The starting design is a 70-residue minibinder that lies along an exposed strand of its target, a HIT domain-containing protein from Pseudomonadota. All structures and outcomes here are computed, with each verdict coming from a modelled interface rather than an experiment.

Target sequence: MARPPPTSRPLYRRPRAEWQARLAPAFDSSSSAAMTDSFTLDPRLAADGPALGDLPLCHLRLVEDARFPWVVMIPRRAARVEIIDLAPQDRATLMEEIATVSSALKSVSGAQKLNVAALGNMVPQLHVHIVGRTAGDAAWPGPVFGAGTRMPYGEDARSAFVSRLKASLRLP

Starting design: MIYRVRRKEIREERDSTNPLYLILVAPAVDEDGRRYTLTLTGPEENMPVDLDAPDPYEEFDLPDDAVEGR

Backbone model:
């Protein structure tokens, strides 16, 4: 009964400060027997940052980069890749929710400009970026996508910004 | 709390907004058997896991605020 040398394997890991972890509870498919709606958030969009909450159509997330006030909006409709894949009523609702998020983000962050973009080249699930911009910010005048090195929020700064965004959006 | 993942179920993706960053995505189980999707994102040079290690499992000690809704 030989014991292996156990001391070379760490029992637990904490991600380095530059790595961030998110855990989303898994949906129990056995409890959804009557459901016809199969919307599931792409994990790559979940990885962008913490959930802010849901508007009537869109799931909202903060993008974890303190250099830019940045929210991503994901219409909760299965198999939607492009805006034209939404029903006309949903496209109208999306536009109103873009306006709602844009107003909240601009007010809370003090941003002087907004960028609104739907790209989708990396993650095809339909999502819209709302980004607060100010002259001289870390990517000005270019787009924020692929620009430089992310700056994680400090824990207190993230909590404060999230709380102010949720309050402005009337989220719980 | 401790979350366990199967090493062979970890998928590596490029970050949607910055290709210098990686996303690792895996099913995870907590100490009570509850199931999650774990995502880890960060710069490529500082990977928090060795994808080629022989142990079939990796365990992470994560704070409560890593779980959405807590």
């Amino acid at each position: 009964m030989a014991r292996p040398p156990p001391t070379s394997r760490p029992l637990y890991r904490r991600p380095r400060a530059e790595w961030q972890a998110r855990l989303a509870p898994a949906f129990d498919s056995s409890s959804s027997a009557a459901m016809t709606d199969s919307f599931t958030l792409d994990p790559r969009l979940a990885a962008d940052g913490p959930a802010l909450g849901d508007l009537p159509l869109c799931h909202l997330r903060l993008v974890e980069d303190a250099r830019f006030p940045w929210v991503v909006m994901i219409p909760r409709r299965a198999a939607r890749v492009e805006i034209i894949d939404l029903a006309p009523q949903d496209r109208a609702t999306l536009m109103e929710e873009i306006a709602t998020v844009s107003s909240a983000l601009k007010s809370v962050s003090g941003a002087q400009k907004l960028n609104v973009a739907a790209l989708g080249n990396m993650v095809p699930q339909l999502h819209v970026h709302i980004v607060g911009r100010t002259a001289g910010d870390a990517a000005w005048p270019g787009p924020v996508f692929g620009a430089g090195t992310r700056m994680p929020y400090g824990e207190d700064a993230r909590s404060a910004f999230v709380s102010r965004l949720k309050a402005s959006l009337r989220l719980p | 709390m401790i979350y366990r993942v199967r090493r062979k179920e970890i998928r590596e993706e490029r970050d949607s907004t910055n290709p210098l960053y990686l996303i690792l995505v895996a099913p995870a189980v907590d100490e009570d058997g509850r199931r999650y999707t774990l995502t880890l994102t960060g710069p490529e040079e500082n990977m928090p896991v060795d994808l080629d290690a022989p142990d079939p499992y990796e365990e992470f000690d994560l704070p409560d605020d890593a779980v959405e809704g807590r």

The binder's fourth strand pairs backbone to backbone with the target between Gln20 and Ala26, and its fifth strand pairs with target Arg13. Nonpolar binder side chains gather around the target's Trp19 and Leu23. The binder's third strand lies against a target helix bearing Pro43, Arg44 and Ala47, while the loop before that strand reaches toward target Asp48 and Arg150. Each mutant is made from the current lead, the best design so far, and compared with it.

What happens with tyrosine in place of Glu59, on the binder's fifth strand?

Result: The change is predicted to be neutral, and the starting design remains the lead. Both residues rest against target Tyr12 and form a backbone hydrogen bond with target Arg13. The ring also reaches target Pro10, but that extra contact brings no evident benefit.

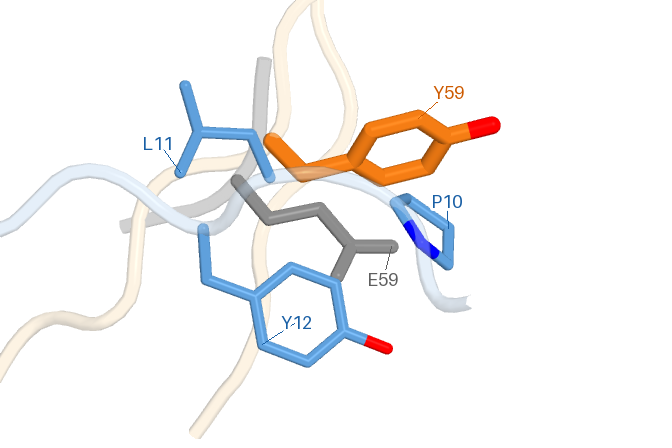
Tyrosine in place of binder Glu59 near target Pro10, Leu11 and Tyr12, with the old side chain gray, the new one orange and target residues blue. Dashes in these pictures mark polar contacts in a single prediction; the description keeps to bonds found in a majority of the models.

How does the design fare with isoleucine in place of Val25, on the binder's third strand?

Result: Computed binding goes up, and this mutant becomes the current lead. Valine and isoleucine both touch Pro43 on the target helix. Isoleucine keeps valine's branched, strand-friendly shape and adds a carbon, so it probably fills the space beside the proline ring more completely.

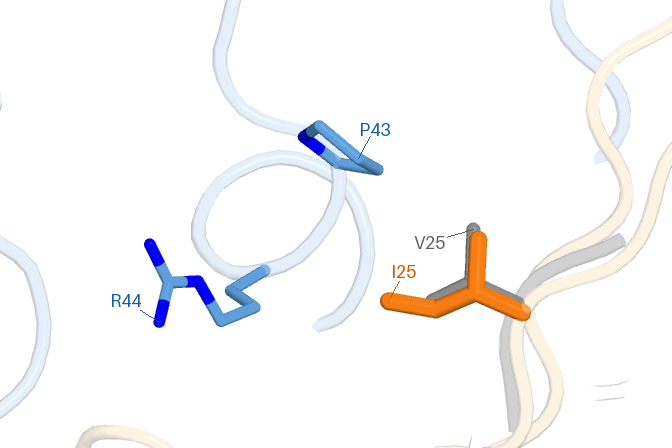
Isoleucine in place of binder Val25, with target Pro43 and Arg44.

What does phenylalanine do in place of Glu45, in the loop after the binder's fourth strand?

Result: It is expected to hurt, so Glu45 stays. The glutamate has no consistent contact with the target, and the mutant cannot be placed on the target reliably. The contacts therefore leave the loss unexplained, though a large oily ring may be poorly suited to a loop position that held a charge.

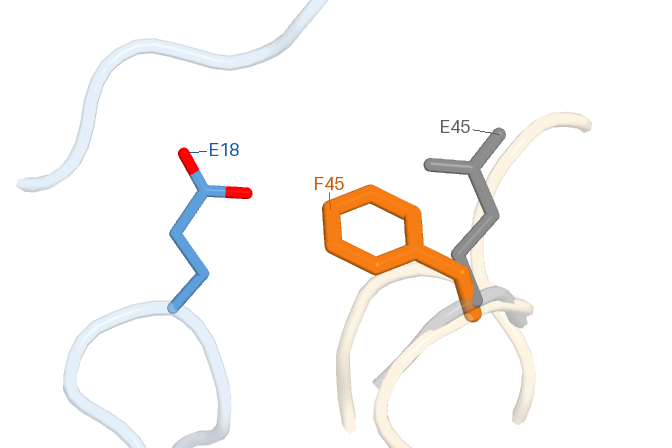
Phenylalanine in place of binder Glu45, overlaid on the earlier design's pose, with target Glu18.

What is the effect of leucine in place of Thr41, on the binder's fourth strand?

Result: The calculation favors it, and Leu41 is carried forward. The backbone hydrogen bond to target Gln20 survives, while threonine's contact with target Ala47 disappears, as does a hydrogen bond from binder Ser16 to target Asp48. These contacts do not account for the gain. A larger nonpolar side chain may simply sit better between the target's strand and helix.

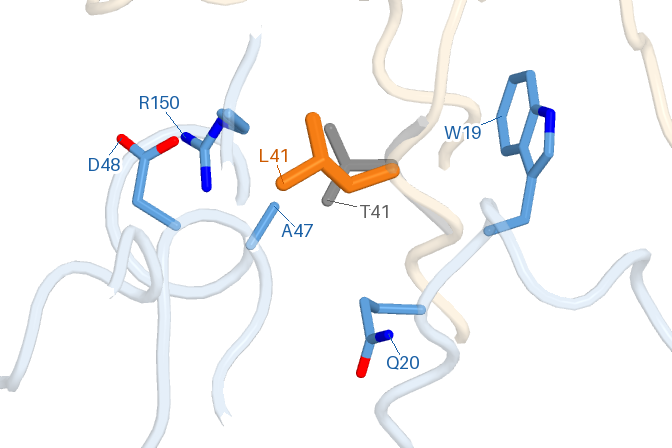
Leucine in place of binder Thr41, with target Trp19, Gln20, Ala47, Asp48 and Arg150.

On the same strand, what follows from alanine in place of Thr39?

Result: The mutant ranks worse, and the lead keeps its threonine. Alanine preserves the backbone pairing with target Arg22 and the contact with target Ala47, but no longer reaches target Pro43. Binder Asn18 also loses touch with target Gly146. The shorter side chain likely leaves a gap against the helix that strand pairing cannot make up for.

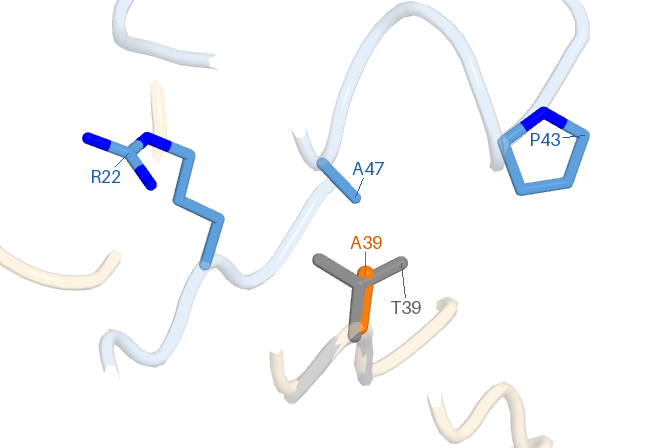
Alanine in place of binder Thr39, with target Arg22, Pro43 and Ala47.

Near the binder's C-terminus, how does serine perform in place of Val67?

Result: Computed binding goes down sharply, and the change is dropped. Valine nestles against target Leu23, whereas serine only grazes it. Farther away, binder Leu41 gains a contact with target Arg150, but the salt bridge from binder Glu13 to target Arg44 and the contact from binder Arg14 to target Met122 are lost. A small polar group is probably poor cover for the greasy leucine.

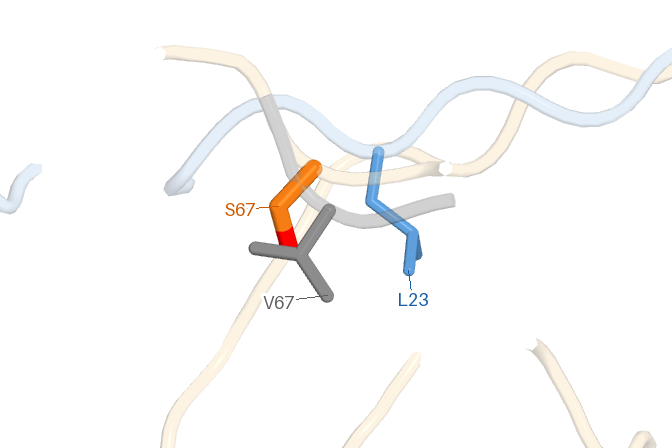
Serine in place of binder Val67, with target Leu23.

What about proline in place of Leu41, on the binder's fourth strand?

Result: This is predicted to be strongly deleterious, so leucine is retained. Leu41 makes a backbone hydrogen bond with target Gln20, while the mutant has no dependable modelled position on the target. Proline lacks an amide hydrogen and bends the backbone away from regular strand geometry, so it plausibly disrupts the pairing that both threonine and leucine support.

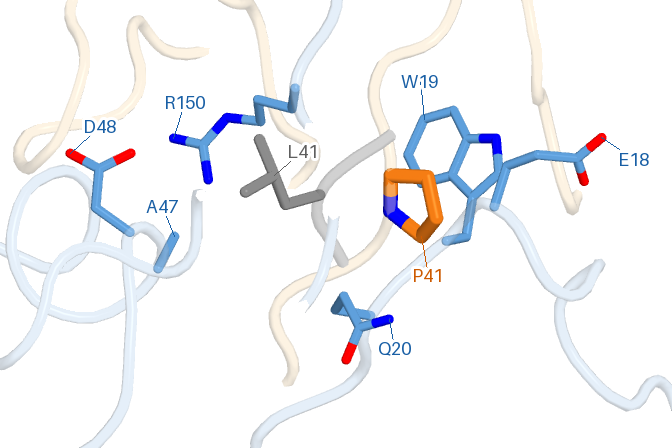
Proline in place of binder Leu41, overlaid on the earlier design's pose, with target Glu18, Trp19, Gln20, Ala47, Asp48 and Arg150.

How does valine compare in place of Ile23, on the binder's third strand?

Result: The two rank about equally, and Ile23 stays. Isoleucine touches both Arg44 and Ala47 of the target, and valine reaches only Ala47. In the nearby binder loop, Ser16 gains a hydrogen bond to target Asp48 and a contact with target Val123, while Thr17 loses its hydrogen bond to target Arg150. These shifts may offset each other, or the extra carbon may matter little here.

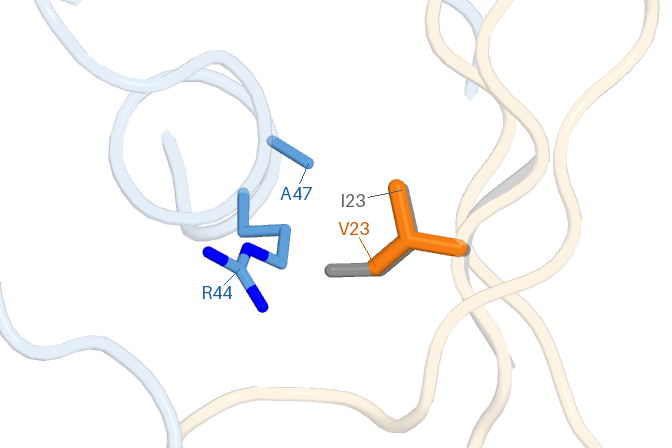
Valine in place of binder Ile23, with target Arg44 and Ala47.

What comes of threonine in place of Val67, in the binder's C-terminal loop?

Result: The calculation disfavors it, and the lead is unchanged. Threonine has nearly valine's shape, with a hydroxyl replacing a methyl, yet it makes only glancing contact with target Leu23. The predicted loss is smaller than with serine. Together, these mutants suggest that branched bulk helps here, but that the side chain should also be fully nonpolar.

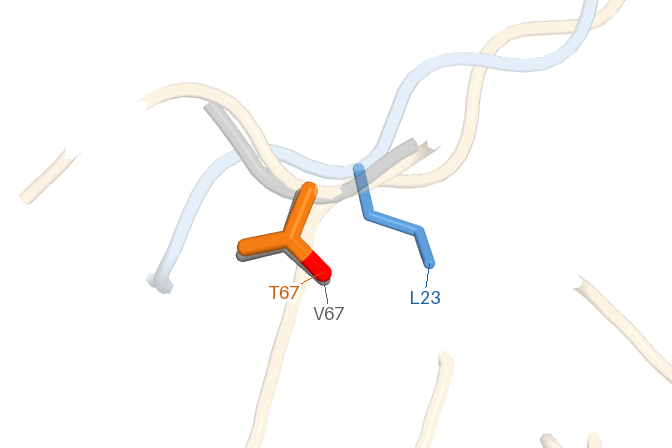
Threonine in place of binder Val67, with target Leu23.

What is predicted for phenylalanine in place of Leu24, on the binder's third strand?

Result: The change is expected to help, and the mutant takes over as the current lead. Both side chains lie against target Trp19, but an aromatic ring probably offers the tryptophan a broader surface. The neighbouring binder loop adjusts too: a backbone hydrogen bond to Trp19 passes from binder Pro43 to binder Glu45, which also comes close to the like charge of target Glu18.

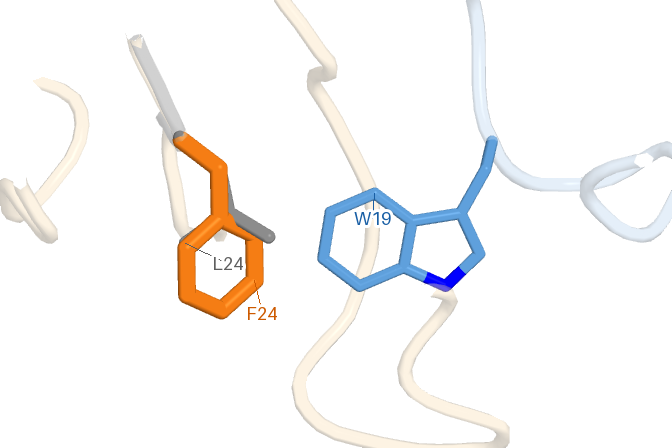
Phenylalanine in place of binder Leu24, with target Trp19.

With Phe24 present, what does tyrosine do in place of binder Glu59?

Result: It is again predicted to be neutral, and glutamate is kept. As before, tyrosine adds target Pro10 to the existing contacts with target Tyr12 and Arg13. This time binder Arg7 also lies near the positive charge of target Arg13. Similar outcomes in both backgrounds suggest that this position contributes mainly through its backbone.

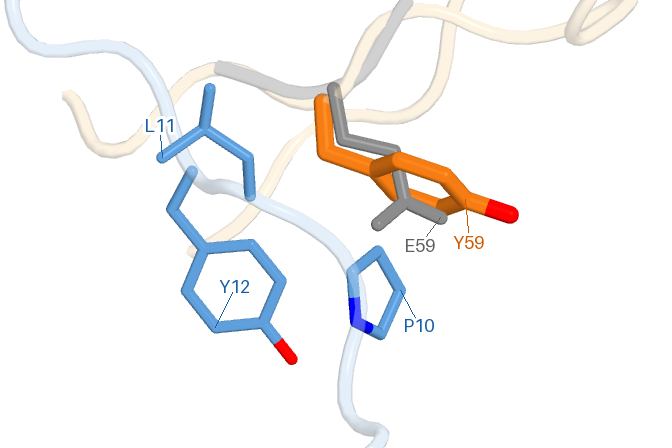
Tyrosine in place of binder Glu59, with target Pro10, Leu11 and Tyr12.

In the loop before the binder's third strand, what happens with glutamate in place of Asp15?

Result: Computed binding goes down, and the change is not kept. Either acid forms a salt bridge with target Arg150 while sitting close to the negative charge of target Asp48. With glutamate, binder Ser16 trades target Met122 for Val123, and binder Thr17 gains target Phe145 but loses its contact with Trp70 and its hydrogen bond to Arg150. The longer side chain seems to displace the loop without relieving the repulsion.

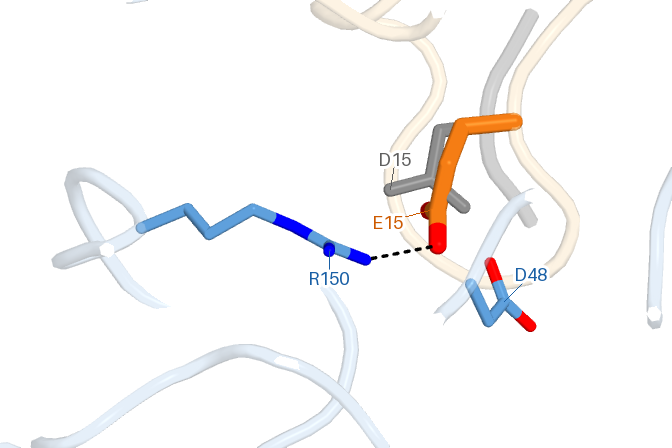
Glutamate in place of binder Asp15, with target Asp48 and Arg150.

At the same binder position, what happens with serine in place of Asp15?

Result: The change is predicted to be beneficial, and Ser15 joins the current lead. Serine gives up the salt bridge with target Arg150 and instead hydrogen bonds to target Asp48. Binder Thr17 also switches its hydrogen bond from Arg150 to Asp48, and binder Arg14 loses contact with target Met122. Turning a repulsive neighbour into a hydrogen-bond partner appears to be worth more than the salt bridge.

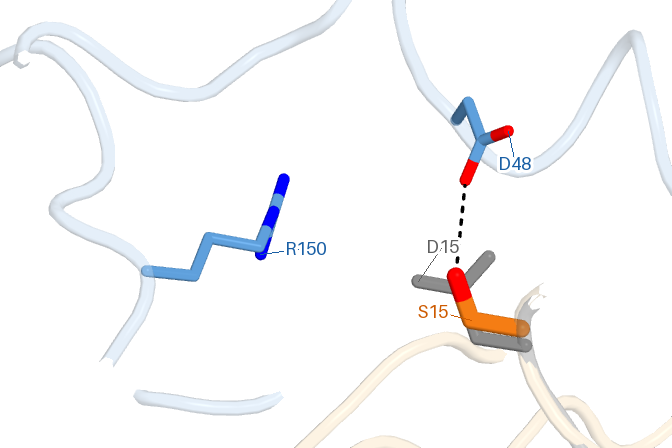
Serine in place of binder Asp15, with target Asp48 and Arg150.

One step along that loop, how does leucine fare in place of Ser16?

Result: This mutant ranks worse, so Ser16 remains. Serine touches target Met122, while leucine reaches target Val123, His127 and His129 and makes a backbone hydrogen bond to Asp48. Binder Thr17 gains contacts as well. However, binder Ile23 loses target Arg44, and binder Thr39 loses target Pro43. Fitting the larger residue may pull the binder's sheet off the helix, at a cost the new contacts do not repay.

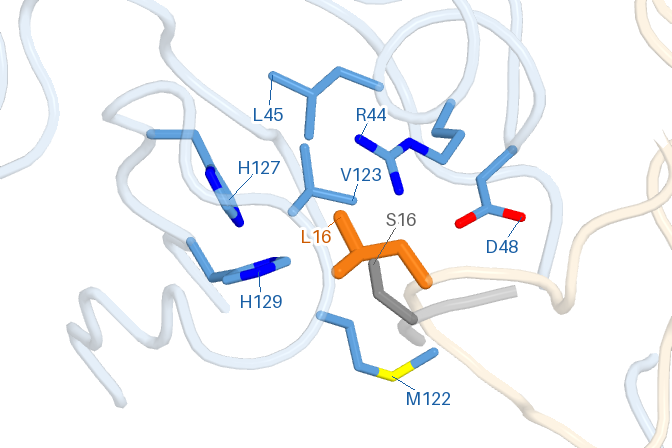
Leucine in place of binder Ser16, with target Arg44, Leu45, Asp48, Met122, Val123, His127 and His129.

What is the effect of glutamine in place of Ile25, on the binder's third strand?

Result: It is strongly disfavored by the calculation, and isoleucine stays. Glutamine still touches target Pro43, but target Arg44 loses both its salt bridge with binder Glu13 and its contact with binder Ile23. Binder Ser16, Thr17 and Glu68 pick up other contacts, apparently without compensating. A flexible polar side chain probably seats against the proline less well than branched, nonpolar valine or isoleucine.

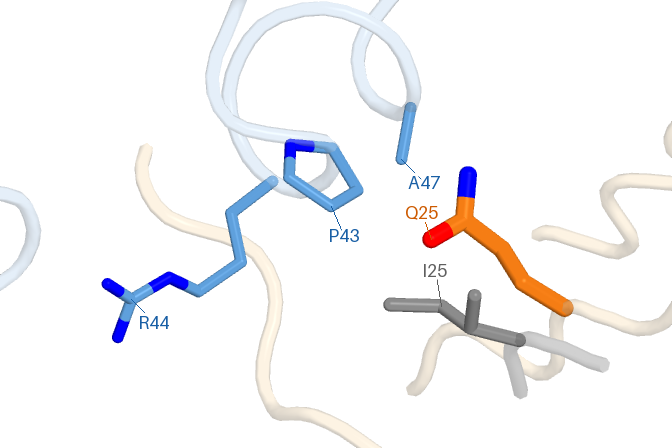
Glutamine in place of binder Ile25, with target Pro43, Arg44 and Ala47.

On the binder's fifth strand, what does isoleucine do in place of Glu58?

Result: Computed binding is essentially unchanged, and the lead keeps Glu58. Isoleucine still leans on target Arg13 but cannot form glutamate's salt bridge. Binder Arg7 ends up near that same arginine, and binder Leu41 loses a contact with target Arg150. The salt bridge seems dispensable, perhaps because isoleucine suits a strand and can cover the arginine's nonpolar stem.

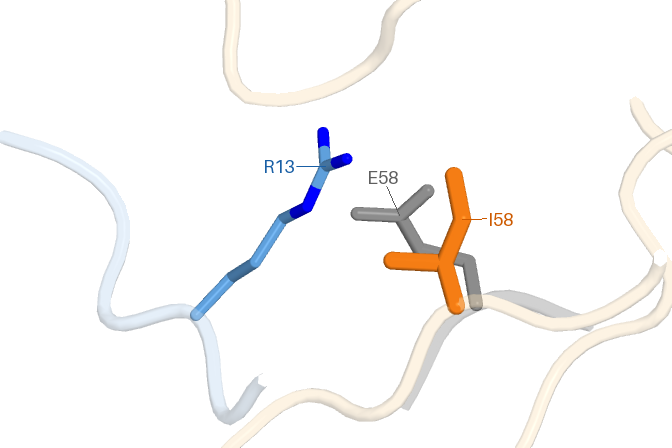
Isoleucine in place of binder Glu58, with target Arg13.

The best design overall carries serine in place of Asp15, phenylalanine in place of Leu24, isoleucine in place of Val25 and leucine in place of Thr41. It ranks far better than the starting design, and its interface is predicted with confidence.

Final design: MIYRVRRKEIREERSSTNPLYLIFIAPAVDEDGRRYTLTLLGPEENMPVDLDAPDPYEEFDLPDDAVEGR

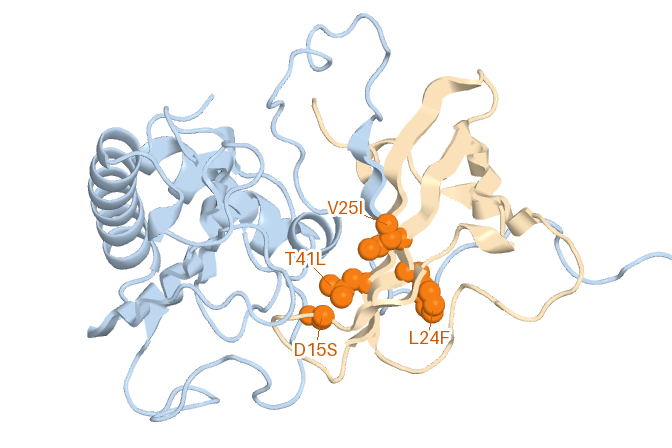
The whole final complex, with the target pale blue, the binder pale orange and the side chains that differ from the start shown as orange spheres.

For this target, the predictions favor a binder that pairs its backbone with the strand from Gln20 to Ala26 and covers the nonpolar patches alongside. On the binder, that means phenylalanine at 24 against target Trp19, isoleucine at 25 and threonine at 39 against target Pro43, leucine at 41, and valine at 67 against target Leu23. Beside target Asp48, they favor a small, uncharged hydrogen-bond donor at binder position 15, with serine kept at 16. Binder positions 23, 58 and 59 tolerate the alternatives tried.

The calculations argue against proline in the pairing strand, polar side chains at binder positions 25 and 67, trimming position 39 to alanine, an acid at 15, leucine at 16 and phenylalanine at 45. Across these mutants, a close nonpolar fit and relief of charge repulsion appear to matter more than simply adding contacts.